Target, 5-carboxymethyl-2-hydroxymuconate Delta-isomerase from Cohaesibacter: MPHMIITYAREIEDKTDIKALVKSVWDTAEKSGLFTPAAIKSRALPVDAFVTGGTYKPFVHIDAKMFAGRTVEQKQTLIAALRETVSAAVGSGVSVSVEAIDMDKACYTKN

Starting nanobody (VHH): DVQLQASGGGSVQAGGSLRLSCVASQNIDSFNFVGWYRQVPGSQRERVALIYSGSINYAGSVEGRFTISRDNAKNSIYLQMNNLKPEDSAVYYCRAFDFSSYWGQGTQVTVSS

Structure prediction before any mutation:
Amino acid sequence: MPHMIITYAREIEDKTDIKALVKSVWDTAEKSGLFTPAAIKSRALPVDAFVTGGTYKPFVHIDAKMFAGRTVEQKQTLIAALRETVSAAVGSGVSVSVEAIDMDKACYTKN
Amino acid sequence: DVQLQASGGGSVQAGGSLRLSCVASQNIDSFNFVGWYRQVPGSQRERVALIYSGSINYAGSVEGRFTISRDNAKNSIYLQMNNLKPEDSAVYYCRAFDFSSYWGQGTQVTVSS
Repeated sequence: MPHMIITYAREIEDKTDIKALVKSVWDTAEKSGLFTPAAIKSRALPVDAFVTGGTYKPFVHIDAKMFAGRTVEQKQTLIAALRETVSAAVGSGVSVSVEAIDMDKACYTKN
Repeated sequence: DVQLQASGGGSVQAGGSLRLSCVASQNIDSFNFVGWYRQVPGSQRERVALIYSGSINYAGSVEGRFTISRDNAKNSIYLQMNNLKPEDSAVYYCRAFDFSSYWGQGTQVTVSS
């Protein structure tokens, strides 16, 4: 059920292996112990047009979507680890942010 | 309780080479990423080289001069540093990450003109 949705400035592809980044995010989510590994989905979406702080500083943002019921501490620990995973891969010249987003289990389905 | 032991630092003249080693107390395959960082006094640690998910990333200032590698059988990570410059002088730390961050104790590299 959890979805790790990575939105990233396209230019990051020049110095970062995006497939490896997606895998690293999956690995961090798996090691959190919060999720059944088979249920974890990780993906990346490039963005061609953006402005950050009135400039064009590249960025990466993760929406970490999961079922409600985890504590604030669990979410904070996870999103800090995800931020660190991405920051290490992309380097200090890239703005990195992560948000934990609760999903309503009653409004979710899969096969 | 991951232990990382860094070694191989020293003094060298500009243009010289050094090879850093970092031995882990457990299988380095278990980490999401492993790598080398460096720090000069008064600054934050900066990424030098990283291995993550089958990919390698270098800081732009060292690309083409430094090579990171690993030897899983020896639980070791290496940094081959060629064509060293005075601005490469720093304490070099190895790092491993698997949801928590583990750091070696550091090894000093000093490059003189």

The site is mostly helical, covering target residues Lys15 to Ser32 and a second stretch around Ala81 to Gly91. Small side chains such as Ala20, Ser24, Ala88 and Ala89 lie among the charged Asp27, Lys31 and Glu84. All three binder CDRs take part, and framework Arg47 hydrogen-bonds to the backbone of target Ala88 and Ala89. Numbering is sequential along each chain. All structures and effects on binding are computed rather than measured, and may be mistaken. Each design is compared with the parent sequence, the best one so far.

The first design makes Ser53Tyr in CDR2, where the serine touches target Ala20 and Lys23 and hydrogen-bonds to Ser24. The predicted effect is negative. The variant cannot be placed reliably, but a ring may be too bulky for this close approach to the helix.

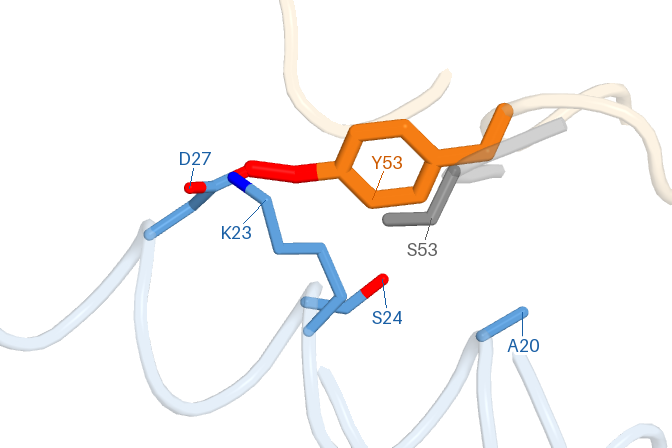
Ser53Tyr, with the old side chain gray, the new one orange, and target Ala20, Lys23 and Ser24 blue. In every panel, a dashed line is a polar contact in that particular model; the text counts only contacts that most of the models share.

Ser53Tyr is next paired with Tyr52Val, which removes a CDR2 ring lying against target Ala20 and Ala89. The pair is expected to hurt. Its contacts are uncertain, and shrinking the neighbour does not appear to rescue tyrosine at 53.

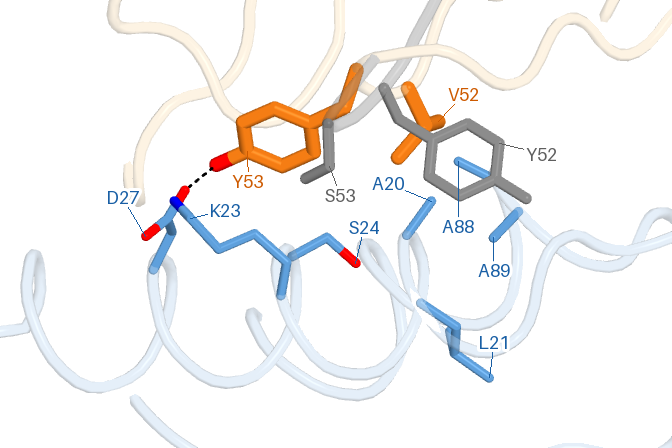
Ser53Tyr and Tyr52Val near target Ala20, Ser24 and Ala89.

Asn32His and Tyr52Trp enlarge two side chains. In CDR1, Asn32 touches target Asp27 and Lys31 and hydrogen-bonds to Thr28 and Lys31, while Tyr52 spans target Ala20 and Ala89. The predicted effect is strongly negative. No dependable structure emerges, and either larger group could crowd the helices.

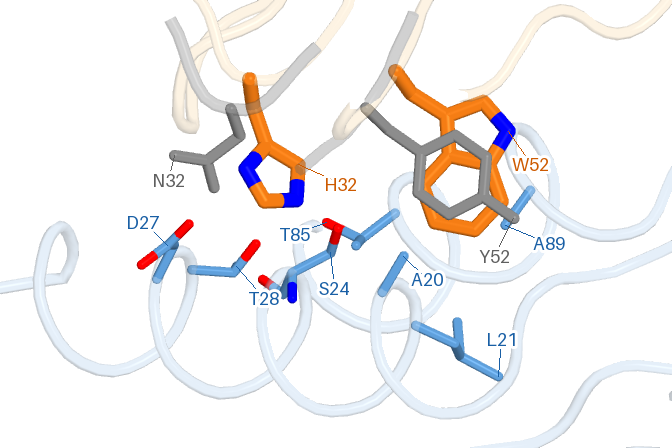
Tyr52Trp and Asn32His with target Ala20, Asp27, Thr28 and Ala89.

Another design combines Asn32Tyr with Asn57Arg in CDR2. Both asparagines make hydrogen bonds, the first to target Thr28 and Lys31, the second to the backbone of target Ala89. This is expected to hurt badly. The new contacts are unknown, though much longer side chains would probably struggle to keep those bonds.

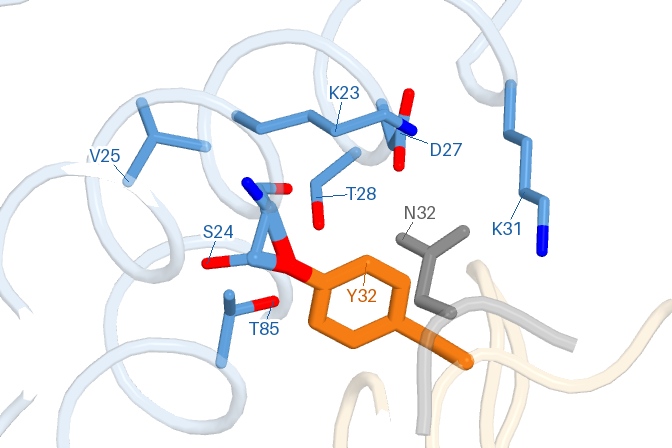
Asn32Tyr beside target Asp27, Thr28 and Lys31.

Ser30Thr, Phe33Leu and Phe99Trp come together. In CDR1, the Ser30 backbone bonds to target Lys31 and Phe33 rests on target Ala88. In CDR3, Phe99 sits among target Thr28, Lys31, Ser32, Thr77, Leu78 and Ala81. A large negative effect is predicted. Tryptophan may overfill that space, but the placement is unreliable and no substitution can be singled out.

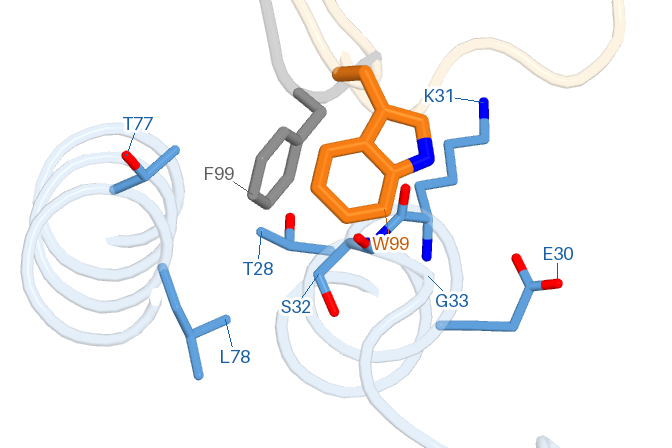
Phe99Trp overlaid on the parent's pose, near target Thr28, Lys31 and Leu78.

Phe33Gly removes the ring over target Ala88, and Asn57Met replaces the amide bonded to the target's Ala89 backbone. Together they are expected to hurt considerably. The complex is poorly defined; lost nonpolar contact, a more flexible CDR1 and a missing hydrogen bond are all plausible costs.

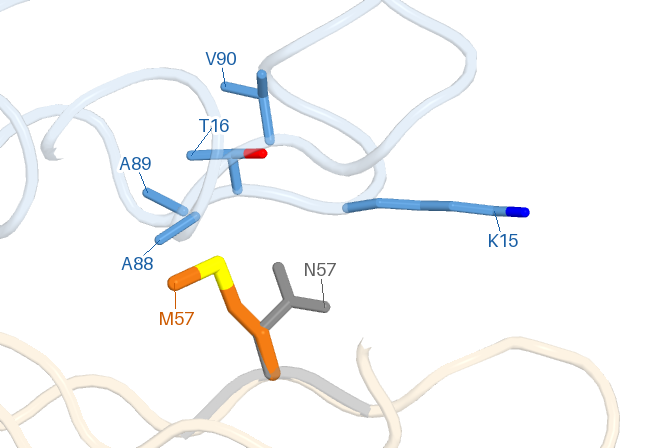
Asn57Met overlaid on the parent's pose, near target Lys15 and Ala89.

Phe31Asp changes a CDR1 residue that only grazes target Lys31, while Phe99Val shortens the side chain reaching target Thr77, Leu78 and Ala81. The predicted effect is sharply negative. With no trustworthy structure, the added charge and the short, branched valine are both suspects.

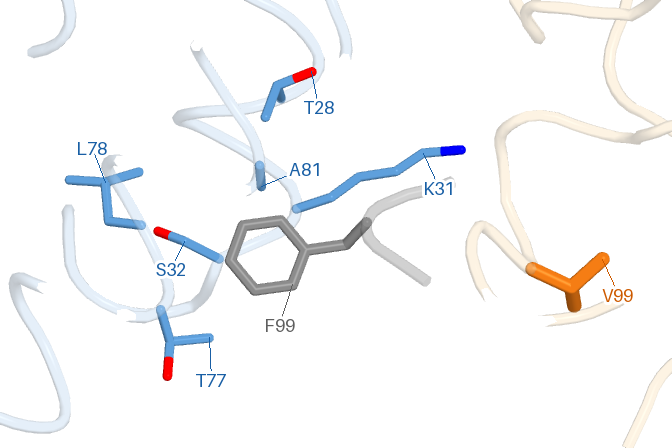
Phe99Val on the parent's pose, among target Thr28, Lys31, Leu78 and Ala81.

Tyr52Arg replaces the ring on target Ala20 and Ala89, and Arg95Thr replaces the CDR3 arginine that forms a salt bridge with target Glu84. This design is expected to hurt greatly. Its geometry is unresolved, but threonine cannot keep the ion pair, and alanines offer little to a charged group at 52.

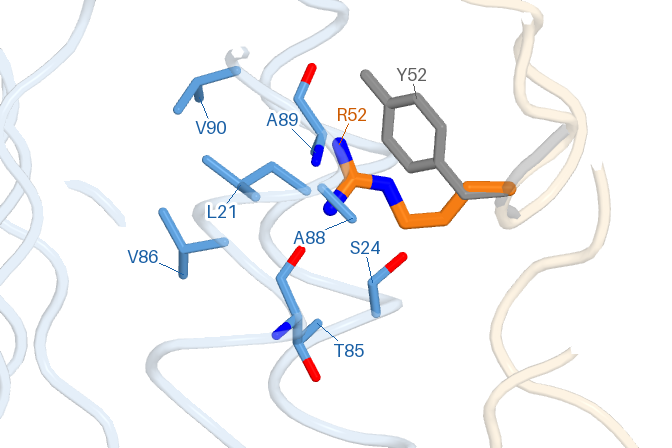
Tyr52Arg on the parent's pose, near target Leu21, Ala88 and Ala89.

Leu50Ile, Asn57Asp and Phe99Tyr alter, respectively, a CDR2 contact with target Ala88, the bond to the target's Ala89 backbone, and the ring beside target Leu78. The predicted effect is strongly negative. No clear binding mode results, so the cause is open, although aspartate lacks the amide's ability to donate a hydrogen bond.

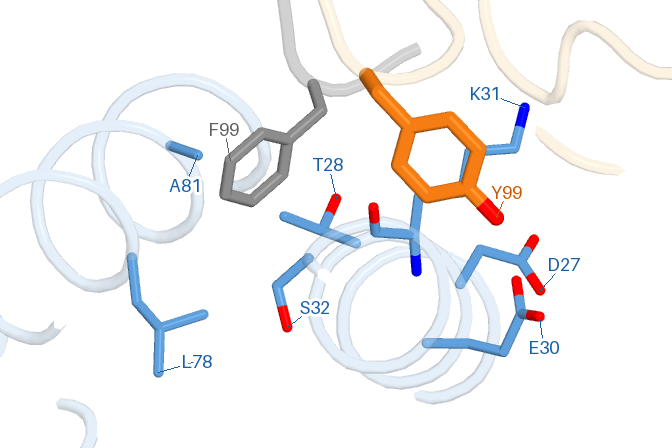
Phe99Tyr on the parent's pose, near target Thr28, Lys31 and Leu78.

Phe99Leu alone replaces the ring that runs from target Thr28, Lys31 and Ser32 across to Thr77, Leu78 and Ala81. It is expected to help, and this design becomes the parent sequence. Leucine keeps only the Lys31 and Ser32 contacts, while binder Ser53 gains a hydrogen bond to the target's Ser24 backbone. A smaller hydrophobic group may let the nanobody settle better, even though it touches less.

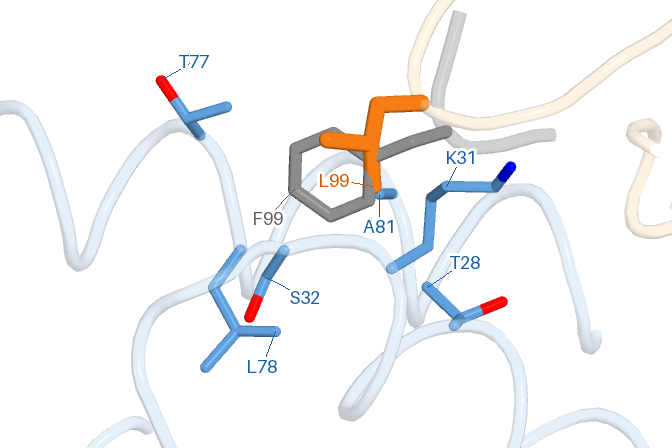
Phe99Leu with target Lys31, Ser32, Leu78 and Ala81.

Phe33Leu and Tyr52Ser then remove two rings, one on target Ala88 and one on target Ala20 and Ala89. A large negative effect is predicted. The variant has no reliable placement, and smaller side chains may leave these alanines poorly covered.

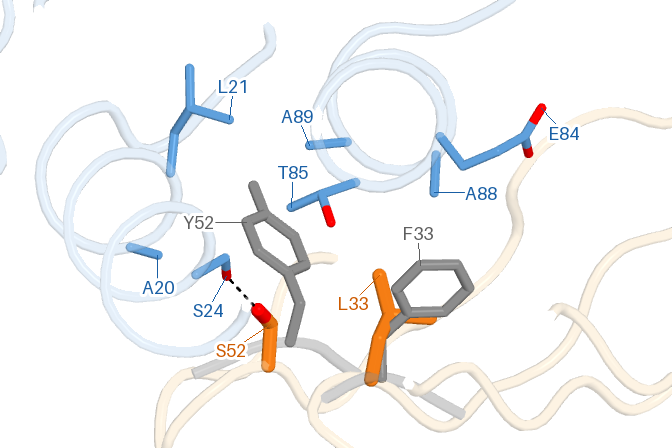
Tyr52Ser and Phe33Leu near target Ala20, Ala88 and Ala89.

Tyr52Phe takes the hydroxyl off the ring on target Ala20 and Ala89, and Asn57Val replaces an amide that in this parent bonds to the backbone of target Lys15. The predicted effect is positive, and both are carried forward. Phe52 keeps both alanine contacts, while Val57 only brushes target Lys15 and Ala89. The bond at 57 seems dispensable, but the contacts do not explain the gain.

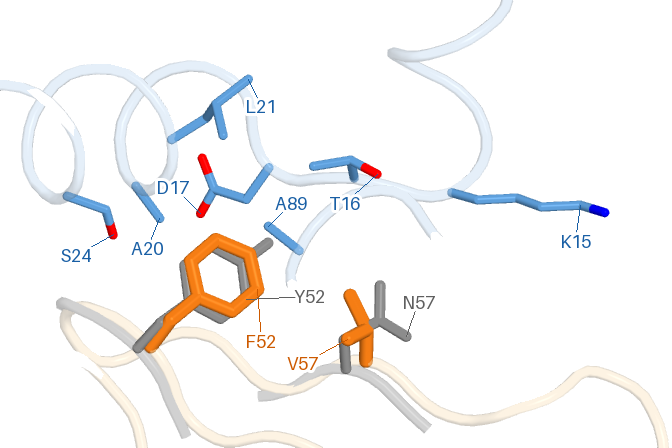
Tyr52Phe and Asn57Val with target Lys15, Ala20 and Ala89.

Phe33Arg and Leu50Pro change two residues resting on target Ala88, and Phe97Gln changes a CDR3 ring against target Ala81 and Glu84. The combination is expected to hurt severely. New contacts cannot be assigned; polar groups probably cover this patch poorly, and proline may distort the strand entering CDR2.

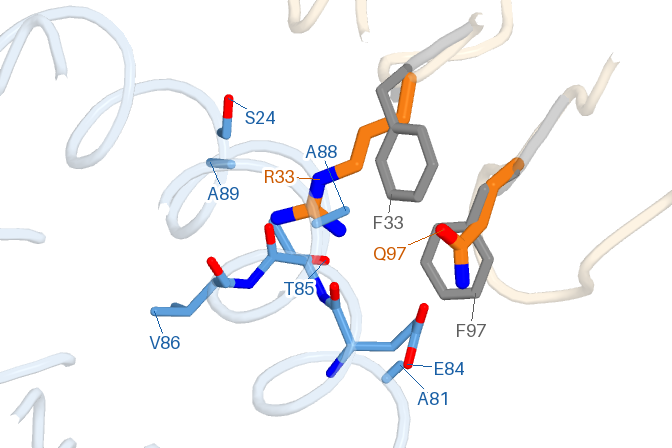
Phe33Arg and Phe97Gln on the parent's pose, near target Ala81, Glu84 and Ala88.

Ser53Leu replaces a serine that touches target Ala20 and Lys23 and bonds to both the side chain and backbone of Ser24. The predicted effect is strongly negative. Leucine trades all of this for contact with target Asp27. Binder Phe52 loses target Ala20 and gains Ala88, and target Lys31 loses binder Asp98 while gaining a bond to the Phe31 backbone. As with tyrosine, bulk at 53 probably disturbs the fit.

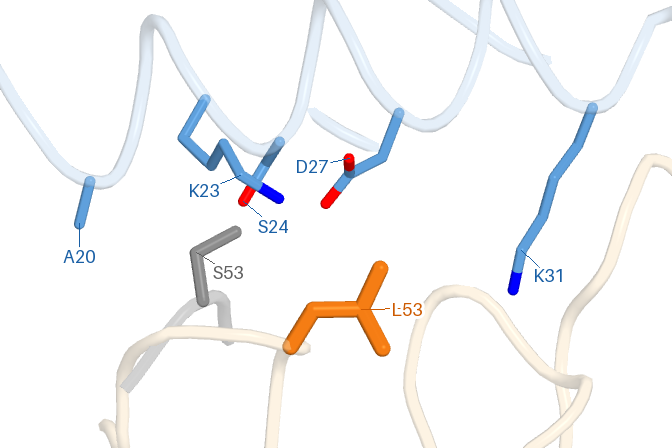
Ser53Leu beside target Ala20, Lys23, Ser24 and Asp27.

Phe52Asp puts a carboxylate in place of the ring on target Ala20 and Ala89. It is expected to hurt a great deal. Although the structure is uncertain, a short, charged group would likely lose nonpolar contact and be costly to bury.

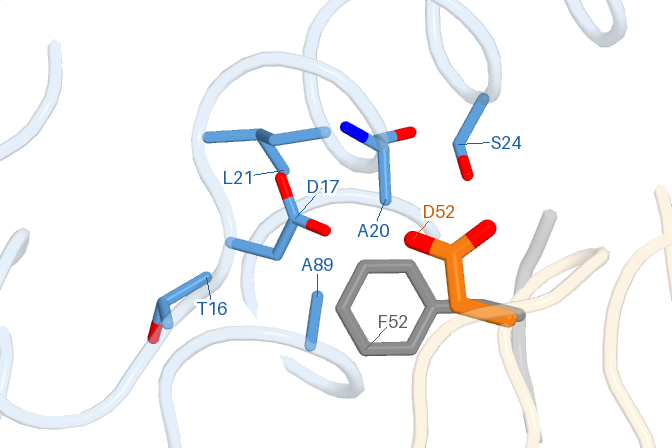
Phe52Asp on the parent's pose, near target Asp17, Ala20 and Ala89.

Ile28Val in CDR1 and Gly54Val in CDR2 change residues with no consistent target contact. The predicted effect is positive, and both enter the parent sequence. Val28 still makes no steady contact, whereas Val54 takes over target Ala20 and Lys23 from binder Ser53, and Phe52 exchanges target Ala20 for Ala88. The Val54 contacts are a plausible cause, but neither substitution is tested alone.

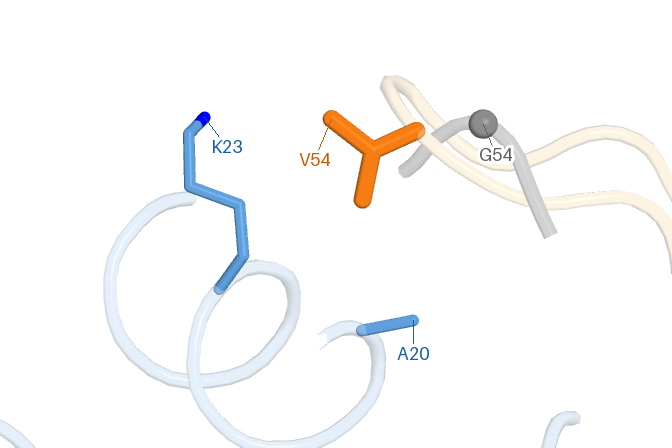
Gly54Val with target Ala20 and Lys23.

Ser30Asn, Asn32Val and Phe52Tyr are made together. Beforehand, the Ser30 backbone bonds to target Lys31, Asn32 bonds to target Thr28 and touches Lys31, and Phe52 lies on target Ala88 and Ala89. The design is expected to help and becomes the parent sequence. Asn30 keeps the backbone bond, and Val32 meets target Ser24 and Asp27. Tyr52 lies against target Ala20, Leu21 and Ala89 and hydrogen-bonds to the Asp17 backbone.

Elsewhere, binder Phe33 gains target Glu84 and Thr85, Ser53 regains target Ala20 but loses a bond to Asp27, and Val54 loses its contacts. The benefit may come from this broader resettling across the helices.

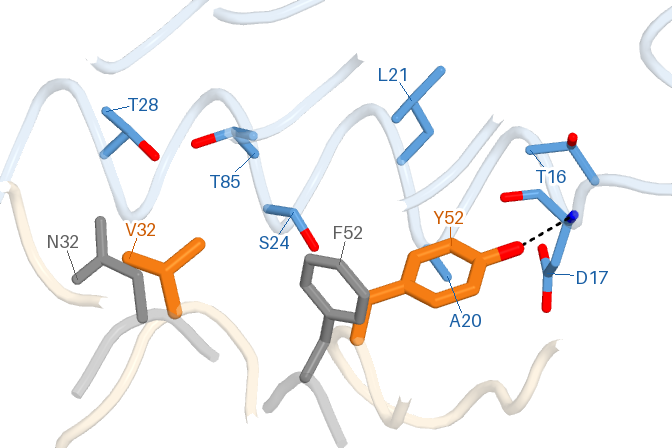
Phe52Tyr and Asn32Val with target Asp17, Leu21, Ser24 and Thr28.

Val32Asn and Leu99Phe restore two starting residues, replacing the valine on target Ser24 and Asp27 and the leucine on target Lys31 and Ser32. A large negative effect is predicted. Asn32 again bonds to target Thr28 and Phe99 recovers its broad contacts, but Tyr52 loses target Leu21. Those local gains may come at the expense of the fit at CDR2.

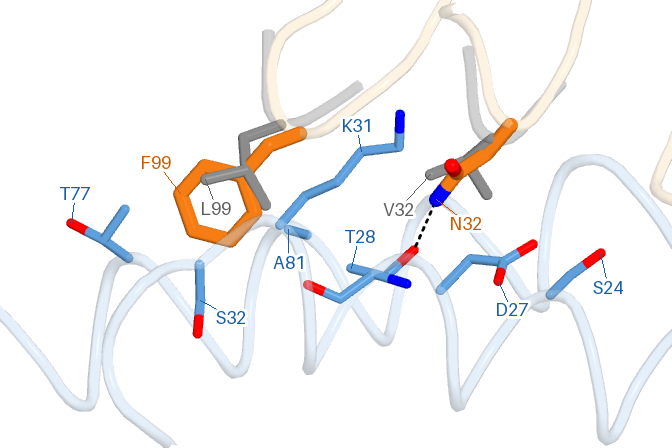
Leu99Phe and Val32Asn near target Asp27, Thr28, Lys31 and Ala81.

Val32Asn with Leu99Met replaces the same valine and leucine, which touch the target helix from Ser24 to Ser32. This pair is expected to hurt substantially. Asn32 bonds to target Thr28, and Met99 adds target Thr77 and Ala81, yet Tyr52 loses target Leu21 and Phe33 loses target Thr85. The shared Val32Asn is a reasonable suspect in both designs, though it is never isolated.

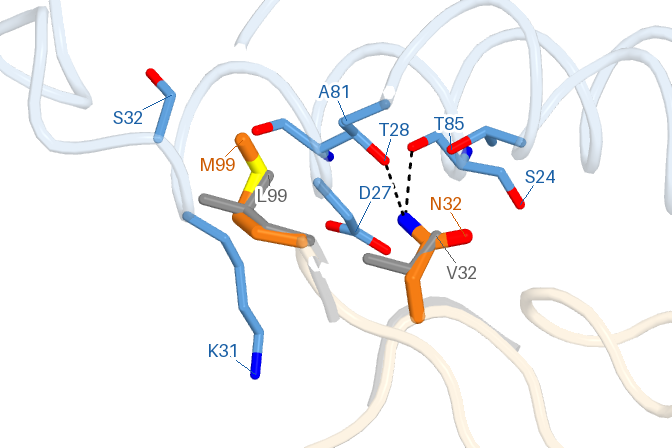
Leu99Met and Val32Asn near target Thr28, Lys31, Ala81 and Thr85.

The best design overall carries Ile28Val, Ser30Asn, Asn32Val, Gly54Val, Asn57Val and Phe99Leu, with tyrosine back at 52. Its interface is modelled with confidence, and the predicted effect relative to the start is strongly positive.

Final sequence: DVQLQASGGGSVQAGGSLRLSCVASQNVDNFVFVGWYRQVPGSQRERVALIYSVSIVYAGSVEGRFTISRDNAKNSIYLQMNNLKPEDSAVYYCRAFDLSSYWGQGTQVTVSS

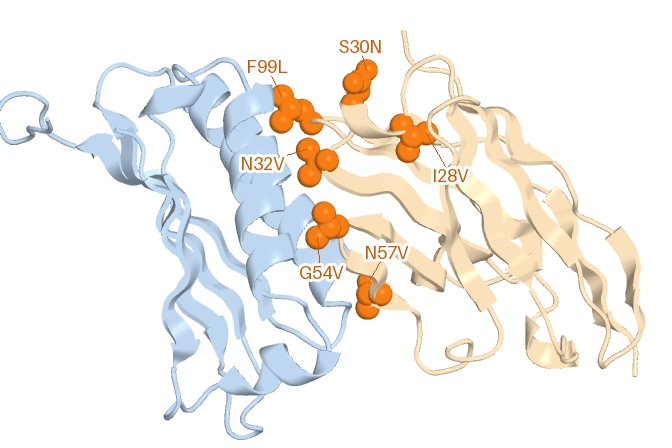
The final complex, with the target pale blue, the binder pale orange, and side chains that differ from the start as orange spheres.

The predictions favor a binder that covers the target's alanine-rich helices with nonpolar side chains: Phe33 and Leu50 over Ala88, Phe97 over Ala81, and tyrosine or phenylalanine at 52 against Ala89. Tyrosine there can also bond to the target's Asp17 backbone. The best design retains polar links from binder Arg95 to target Glu84, from Arg47 to the target's Ala88 and Ala89 backbone, and from the backbone at 30 to target Lys31.

Along the target helix from Ala20 to Ser32, the predictions favor modest size: serine at binder position 53, leucine at 99 and, on evidence from combined substitutions, valine at 32. They disfavor bulk at 53 and charge at 52, and every combination that removes Phe33 fares poorly. More contacts or hydrogen bonds at one position do not ensure better predicted binding, so each substitution is best judged by the fit of the whole interface.